Researcher: The target is a putative gamma-glutamylcyclotransferase from Methanocella sp. CWC-04.

Target sequence: MEILNTNSNFLSPVMEKSYNLFSYGTLMEEACVKEVIGRVPEMKPALVEGFHRFFDTDIGYYSARMETGVSIEGVLLMGLSDNEINSLDEYEGVRYGIYERAGVKARIVENGMVVDAFIYVKGKKRFIRH

Starting minibinder: MSVLMQVRKKFPGLSEEEIKRIDNIFAEVFEKYTSDEELERLIKELGEKYGQPLSPELIEFMKEIVKSV

Predicted complex (target, then binder):
């Protein structure tokens, strides 16, 4: 029995609850994504212009920094919920200052479509390594 | 790999309340940590602050995580 949910603007929250994440490190791997959010979402090869990927010796992982004229290749994770984004923030150590979540435009390689997405970049906290 | 994910995997008997307290400890450790020599003392002090019992095995594992990041 359908109660109320056909073609109503009042009941169309999907666009406001669906996010994309551009990954350029461990979250490019389906196994890692499944472990973090409990499923494998739609994943597509993508590019983000205006960022440079580098191996960050401070944290022992790849990170990204804004840089005009270059791009990062990676994978776009599509259709993520708020809870899934929260799990990804935890995985990336956002609370600890390891990575920071920012907004970007990502271009899907297959068809050239540009979408809004999140990206994890180097957090502002400095760490001591011995 | 996630800081808390590593702890969950190594110590699967921890309750969600304990994980939350350990999360709080890590947050302050990453804020205050300045040397490896003081790390164990800092973790123990924060365990008392948050009321989280820390076995020697857990303390050593937490130190390993902090040093690896």
């Amino acid at each position: 029995m359908e109660i109320l949910n056909t073609n109503s603007n009042f009941l169309s929250p999907v666009m406001e609850k669906s996010y994309n994440l551009f990954s350029y490190g461990t979250l490019m791997e389906e196994a890692c994504v499944k472990e973090v959010i409990g499923r494998v979402p739609e994943m597509k090869p993508a590019l983000v212009e205006g960022f440079h990927r580098f191996f960050d010796t401070d944290i022992g992982y790849y990170s990204a920094r804004m840089e005009t004229g270059v791009s990062i290749e990676g994978v776009l994770l599509m259709g993520l919920s708020d809870n899934e984004i929260n799990s990804l923030d935890e995985y990336e150590g956002v609370r600890y200052g390891i990575y920071e979540r920012a907004g970007v435009k990502a271009r899907i390689v297959e068809n050239g479509m540009v979408v809004d997405a999140f990206i994890y970049v180097k957090g502002k906290k400095r760490f001591i390594r011995h | 790999m996630s800081v808390l994910m590593q702890v969950r995997k190594k110590f699967p008997g921890l309750s969600e309340e304990e994980i939350k307290r350990i999360d709080n400890i890590f947050a302050e450790v990453f804020e205050k940590y300045t040397s490896d020599e003081e790390l164990e003392r800092l973790i123990k002090e924060l365990g008392e602050k948050y009321g989280q019992p820390l076995s020697p095995e857990l303390i050593e594992f937490m130190k390993e995580i902090v040093k690896s990041v």

Modeller: All structures and binding outcomes here are computed predictions, not assay measurements.

Researcher: The first trial is K67L, in the binder's fourth helix, where the lysine has no lasting target contact. What happens?

Modeller: It ranks about level, so the starting design remains the incumbent. L67 makes a backbone hydrogen bond to target R129, and binder M1 meets target Y61 and Y99, without evident benefit.

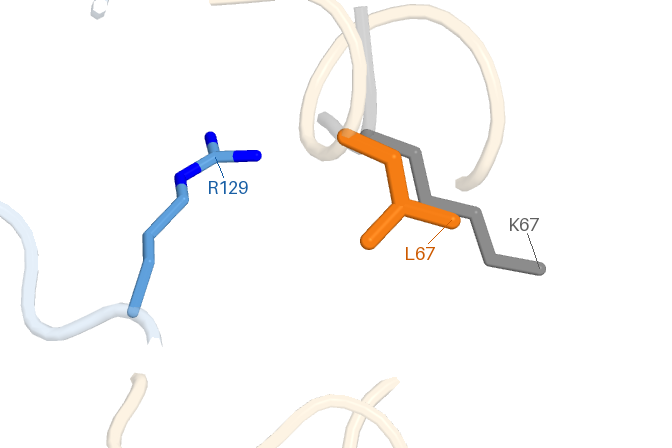
K67L beside target R129, with the old side chain gray, the new one orange and target residues blue. Throughout, dashed lines are the polar contacts of just the one model drawn; the text follows the consensus of the predictions, so the two can differ.

Researcher: Binder D23, in helix 2, rests against target R95 and Y96, forming a salt bridge with the first and a hydrogen bond with the second. What about D23M?

Modeller: It is a far poorer predicted binder and is dropped. No reliable binding arrangement emerges, probably because methionine cannot replace the carboxylate's polar bonds.

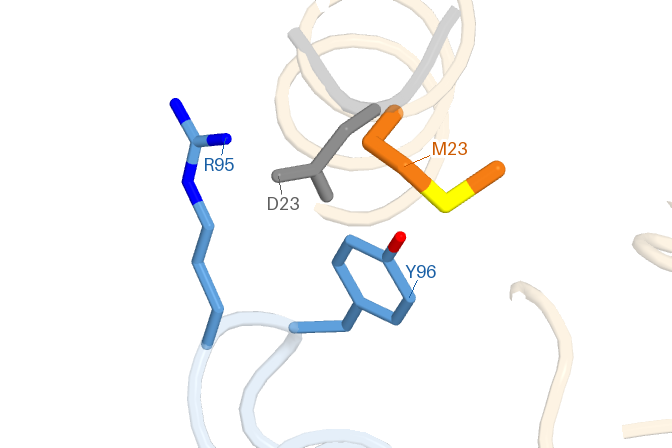
D23M overlaid on the earlier design's pose, with target R95 and Y96.

Researcher: And V3T, in helix 1, where valine touches target Y96?

Modeller: The predicted effect is neutral, and valine stays. The similarly shaped threonine keeps that contact, while binder R8 pairs with target E90 and binder V69 meets target I59.

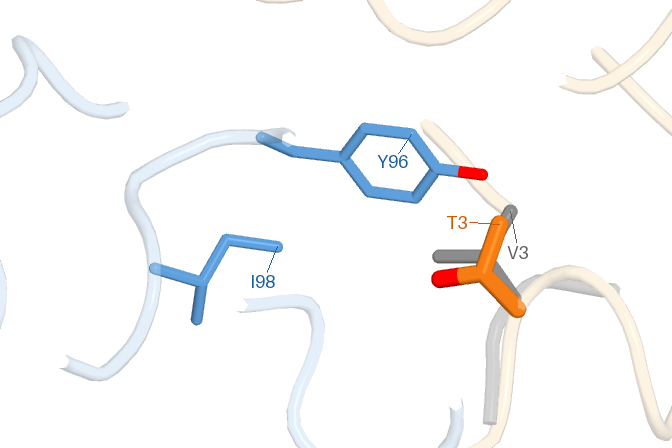
V3T with target Y96 and I98.

Researcher: P53E changes a loop proline with no regular target contact. Does it matter?

Modeller: The ranking hardly moves, so proline remains. Glutamate finds no partner either.

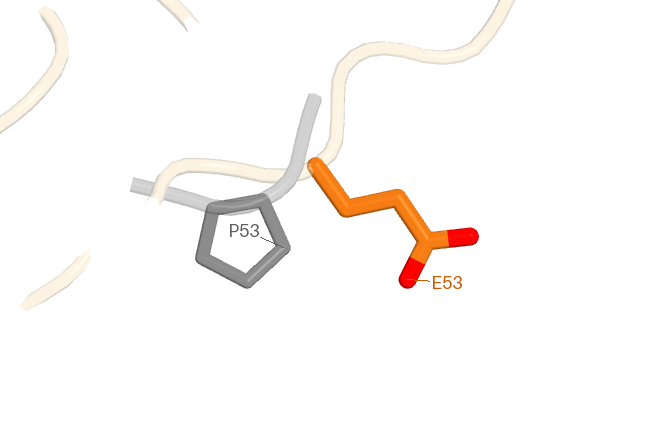
P53E, with no target residue near enough to draw.

Researcher: What of D36E, in helix 3, where aspartate also lacks a stable contact?

Modeller: It is roughly a tie, and the incumbent stands. The longer side chain still does not engage the target.

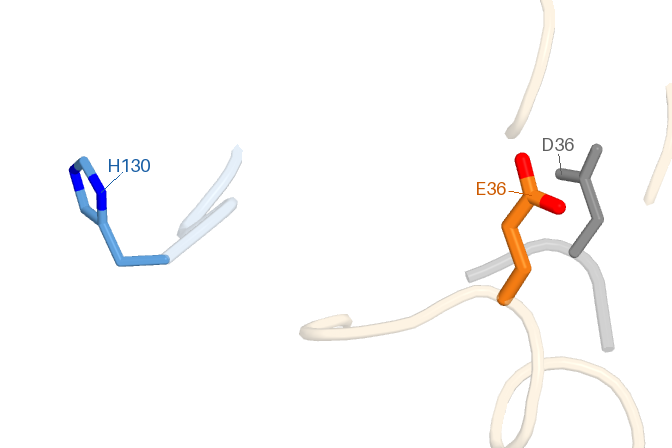
D36E with target H130.

Researcher: Binder L4, in helix 1, lies against target E90. How does L4K fare?

Modeller: It ranks far worse and is discarded. The binder can no longer be placed with confidence. Although lysine could in principle pair with glutamate, this position seems to need leucine's nonpolar bulk.

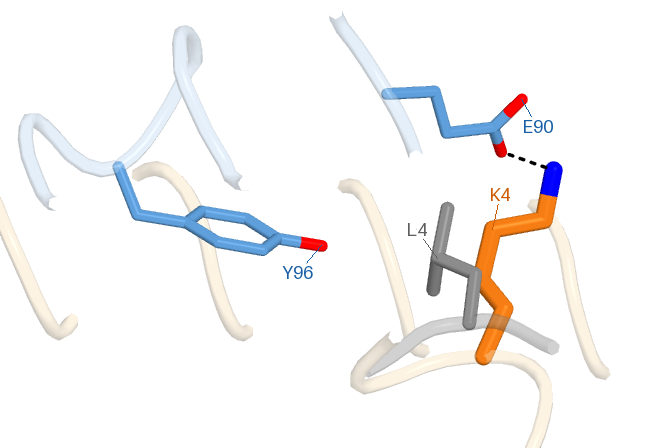
L4K with target E90 and Y96.

Researcher: Its neighbour M5 touches target E35. What does M5L do?

Modeller: It gives a better predicted binder, which becomes the incumbent. L5 keeps target E35 and adds Y91, while binder M1 gains target Y61, E92 and I98. The branched leucine may fit between its two partners and help seat the binder's N-terminus.

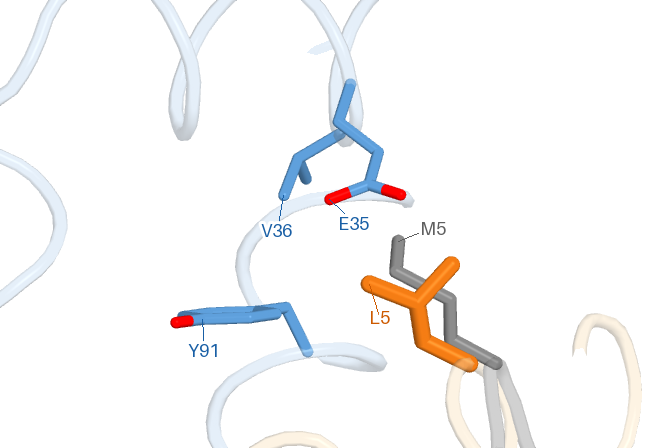
M5L with target E35, V36 and Y91.

Researcher: Binder M1, in the opening loop, now contacts target Y61, E92, I98 and Y99, with backbone hydrogen bonds to E92. What about M1P?

Modeller: The predicted effect is positive, and M1P/M5L is carried forward. Proline touches the same residues, though the hydrogen bonds disappear, as does one between the backbones of binder S2 and target Y91. Its rigid ring plausibly lowers the cost of ordering the chain end enough to compensate.

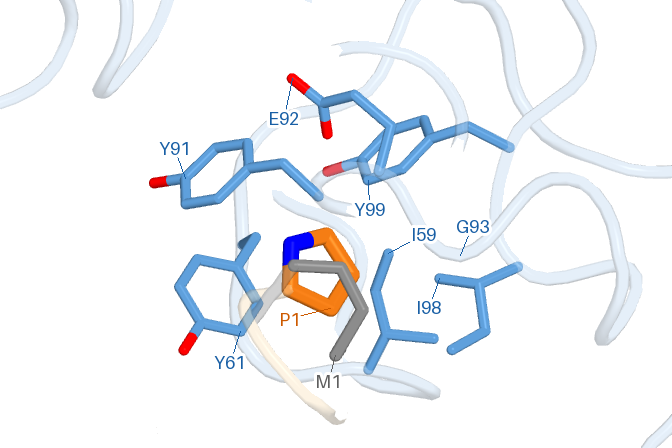
M1P among target residues including Y61, E92, I98 and Y99.

Researcher: R8H replaces a helix 1 arginine that forms a salt bridge with target E90 in this incumbent. What is the result?

Modeller: It ranks much worse, so arginine stays. Histidine holds no lasting contact, although binder S2 regains its bond to target Y91. Shorter and mostly uncharged, histidine probably cannot sustain the ion pair.

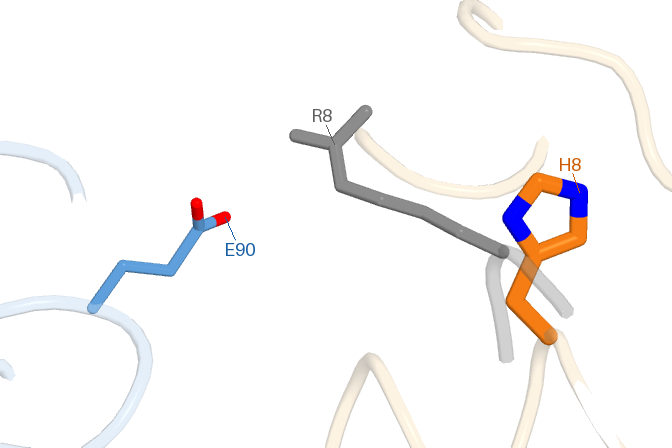
R8H with target E90.

Researcher: And N24W, in helix 2, where asparagine hydrogen-bonds to target R95?

Modeller: The predicted effect is strongly negative, and the mutation is set aside. Tryptophan only grazes target R95, and binder A27 loses contact with that arginine. The large ring likely disturbs the local fit as well as removing the hydrogen bond.

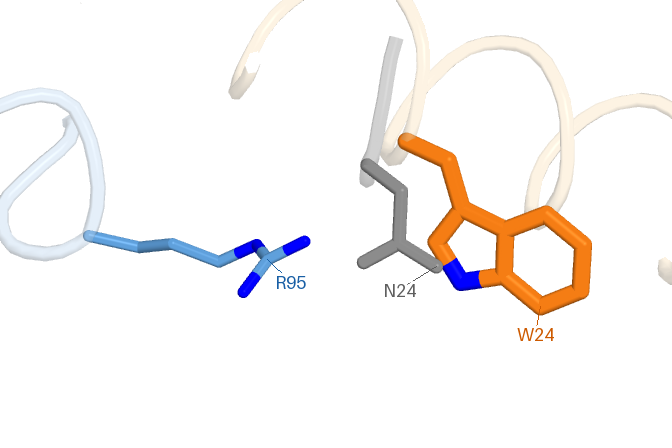
N24W with target R95.

Researcher: Binder A27 itself sits against target R95 and Y96. How does A27M compare?

Modeller: It is a much poorer predicted binder, so alanine is retained. Methionine touches the same residues, so the contacts do not explain the drop. Crowding is one possibility.

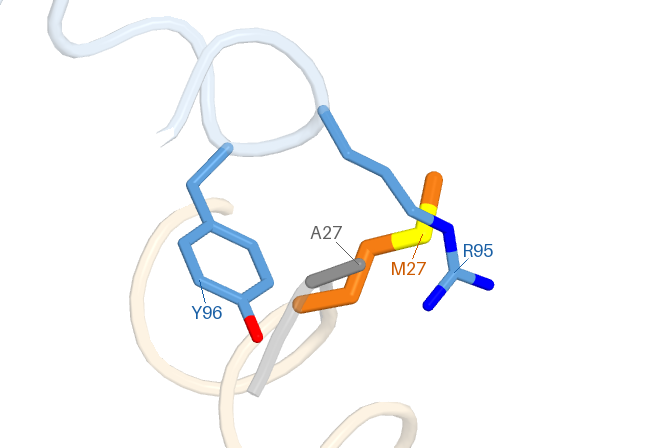
A27M with target R95 and Y96.

Researcher: Back in helix 1, leucine 5 contacts target E35 and Y91. What does L5V give?

Modeller: It ranks far worse, and leucine remains. Valine keeps target Y91 but loses E35, and binder V69 loses target F127. Valine is probably too short to span both partners, and it is less suited to helices.

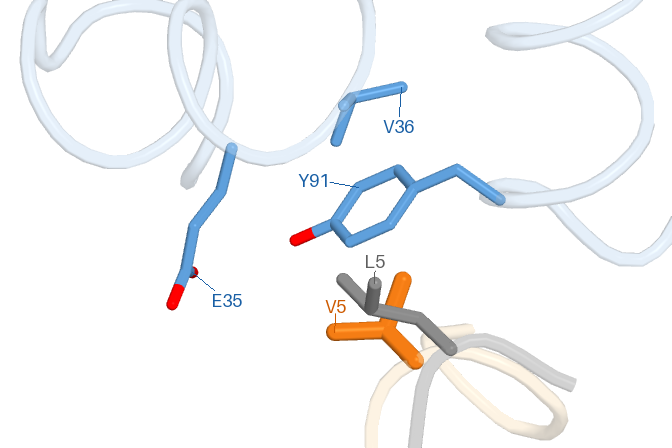
L5V with target E35, V36 and Y91.

Researcher: Binder K67 now has a backbone hydrogen bond to target R129. What about K67Q?

Modeller: There is little predicted change, and lysine stays. Glutamine loses that bond and merely brushes target H130, suggesting the bond contributes little.

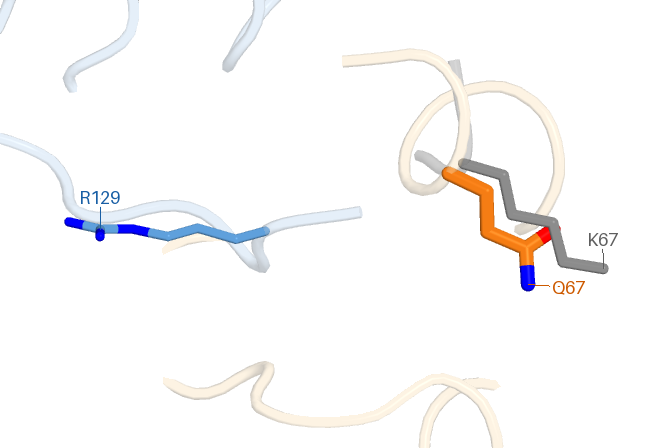
K67Q with target R129.

Researcher: E31K reverses a charge in helix 2, where glutamate just skims target K125. What follows?

Modeller: It ranks alongside the incumbent and is not adopted. K31 has no persistent contact. Binder Y33 takes over from V69 against target F127, and V69 gains a backbone hydrogen bond to target K125. The charge at this edge seems unimportant.

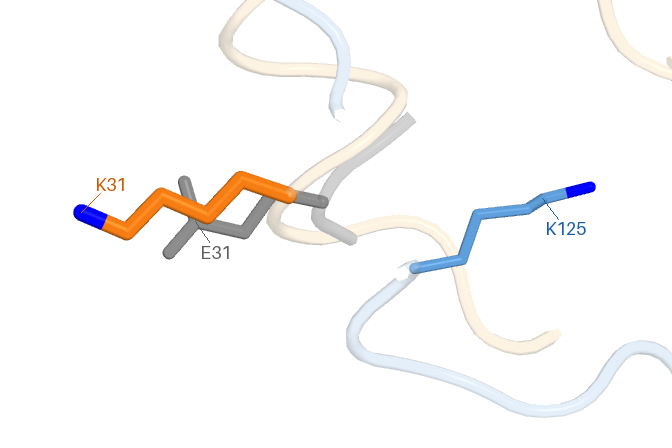
E31K with target K125.

Researcher: What about D23W, replacing the aspartate that bonds to target R95 and Y96?

Modeller: The predicted effect is large and negative, so aspartate is kept. As with methionine, the binder's placement becomes uncertain. Both results suggest that hydrophobic surface cannot substitute for this salt bridge and hydrogen bond.

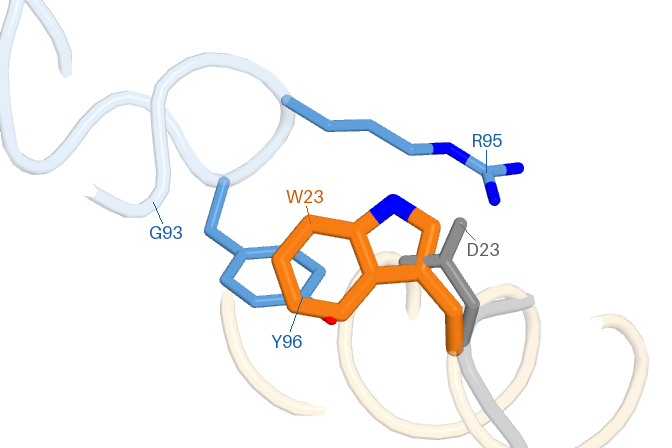
D23W overlaid on the earlier design's pose, with target G93, R95 and Y96.

Researcher: Binder S2, in the opening loop, leans on target Y91. How does S2G do?

Modeller: It ranks better, making M1P/S2G/M5L the incumbent. Glycine's backbone hydrogen-bonds to the backbone of target Y91, while binder D23 loses its packing against target Y96. Glycine's flexibility may let the bond form comfortably next to the proline.

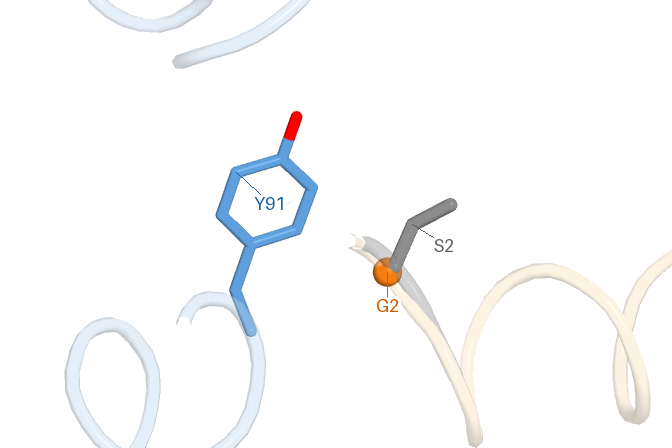
S2G with target Y91.

Researcher: L5F puts an aromatic ring where leucine touches target E35 and Y91. What is the outcome?

Modeller: The variant is a far poorer predicted binder and is dropped. Phenylalanine contacts target E35 and V36 but loses Y91, and binder K9 no longer lies against E35. Binder D23 regains packing with target Y96, and binder V69 adds a backbone hydrogen bond to target R129. Of the residues tried at position 5, only leucine reaches both E35 and Y91, which may explain its advantage.

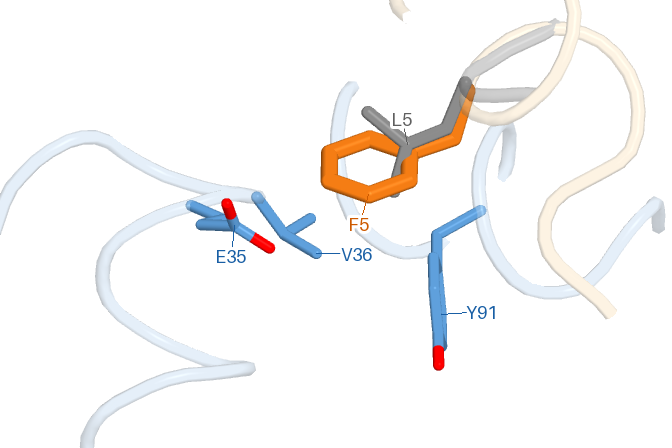
L5F with target E35, V36 and Y91.

Researcher: And L4V, shortening the leucine beside target E90?

Modeller: It ranks worse, so leucine stays. Valine still touches E90, binder D23 again lies against target Y96, and binder E31 gains a backbone hydrogen bond to target K125. These contacts leave the decline unexplained, though a looser fit or weaker helix could contribute.

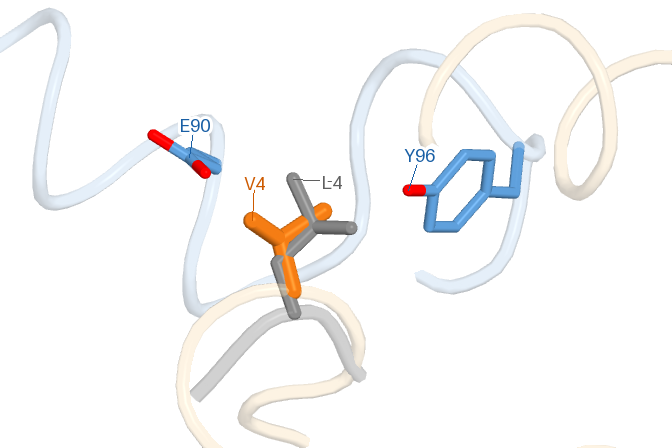
L4V with target E90 and Y96.

Researcher: The binder's C-terminal V69 touches target I98 and has a backbone hydrogen bond to target K125. What does V69I do?

Modeller: The ranking is essentially unchanged, and valine is retained. Isoleucine reaches target I59, I98 and F127, and its backbone bond shifts to target R129. Extra contacts may count for little at this possibly mobile end.

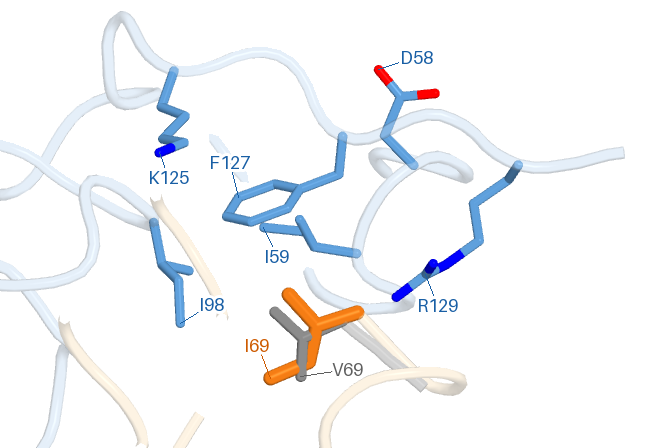
V69I with target D58, I59, I98, K125, F127 and R129.

Researcher: Which design is best overall?

Modeller: M1P/S2G/M5L, which ranks far better than the start and has a confidently predicted interface.

Final sequence: PGVLLQVRKKFPGLSEEEIKRIDNIFAEVFEKYTSDEELERLIKELGEKYGQPLSPELIEFMKEIVKSV

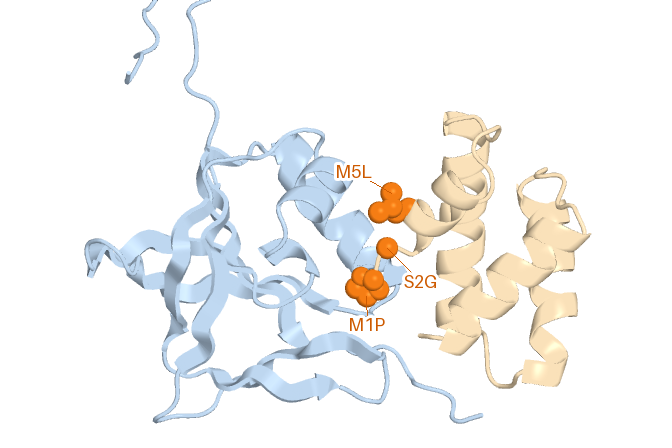
The final complex, with the target pale blue, the binder pale orange and the side chains changed by M1P/S2G/M5L as orange spheres.

Researcher: What does this target want from a binder?

Modeller: The predictions favor a closely fitted N-terminus and first helix. That means proline at position 1 against target Y61, E92, I98 and Y99, and glycine at 2 bonding to the backbone of target Y91. Leucine is preferred at 4, against target E90, and at 5, spanning target E35 and Y91. Arginine is favored over histidine at 8, although its salt bridge to target E90 is not a steady feature of the final model.

In helix 2, they favor aspartate at 23, asparagine at 24 and a small alanine at 27, gathered around target R95 and Y96. Binder V3, F26 and F30 also surround Y96, and binder K9 pairs with target E35, but of these only V3 is varied, and it tolerates threonine.

The changes to avoid, by these predictions, are large hydrophobic replacements at 23, 24 or 27, lysine or valine at 4, and valine or phenylalanine at 5. The mutations tried at 31, 36, 53, 67 and 69 make little difference, even when they add contacts.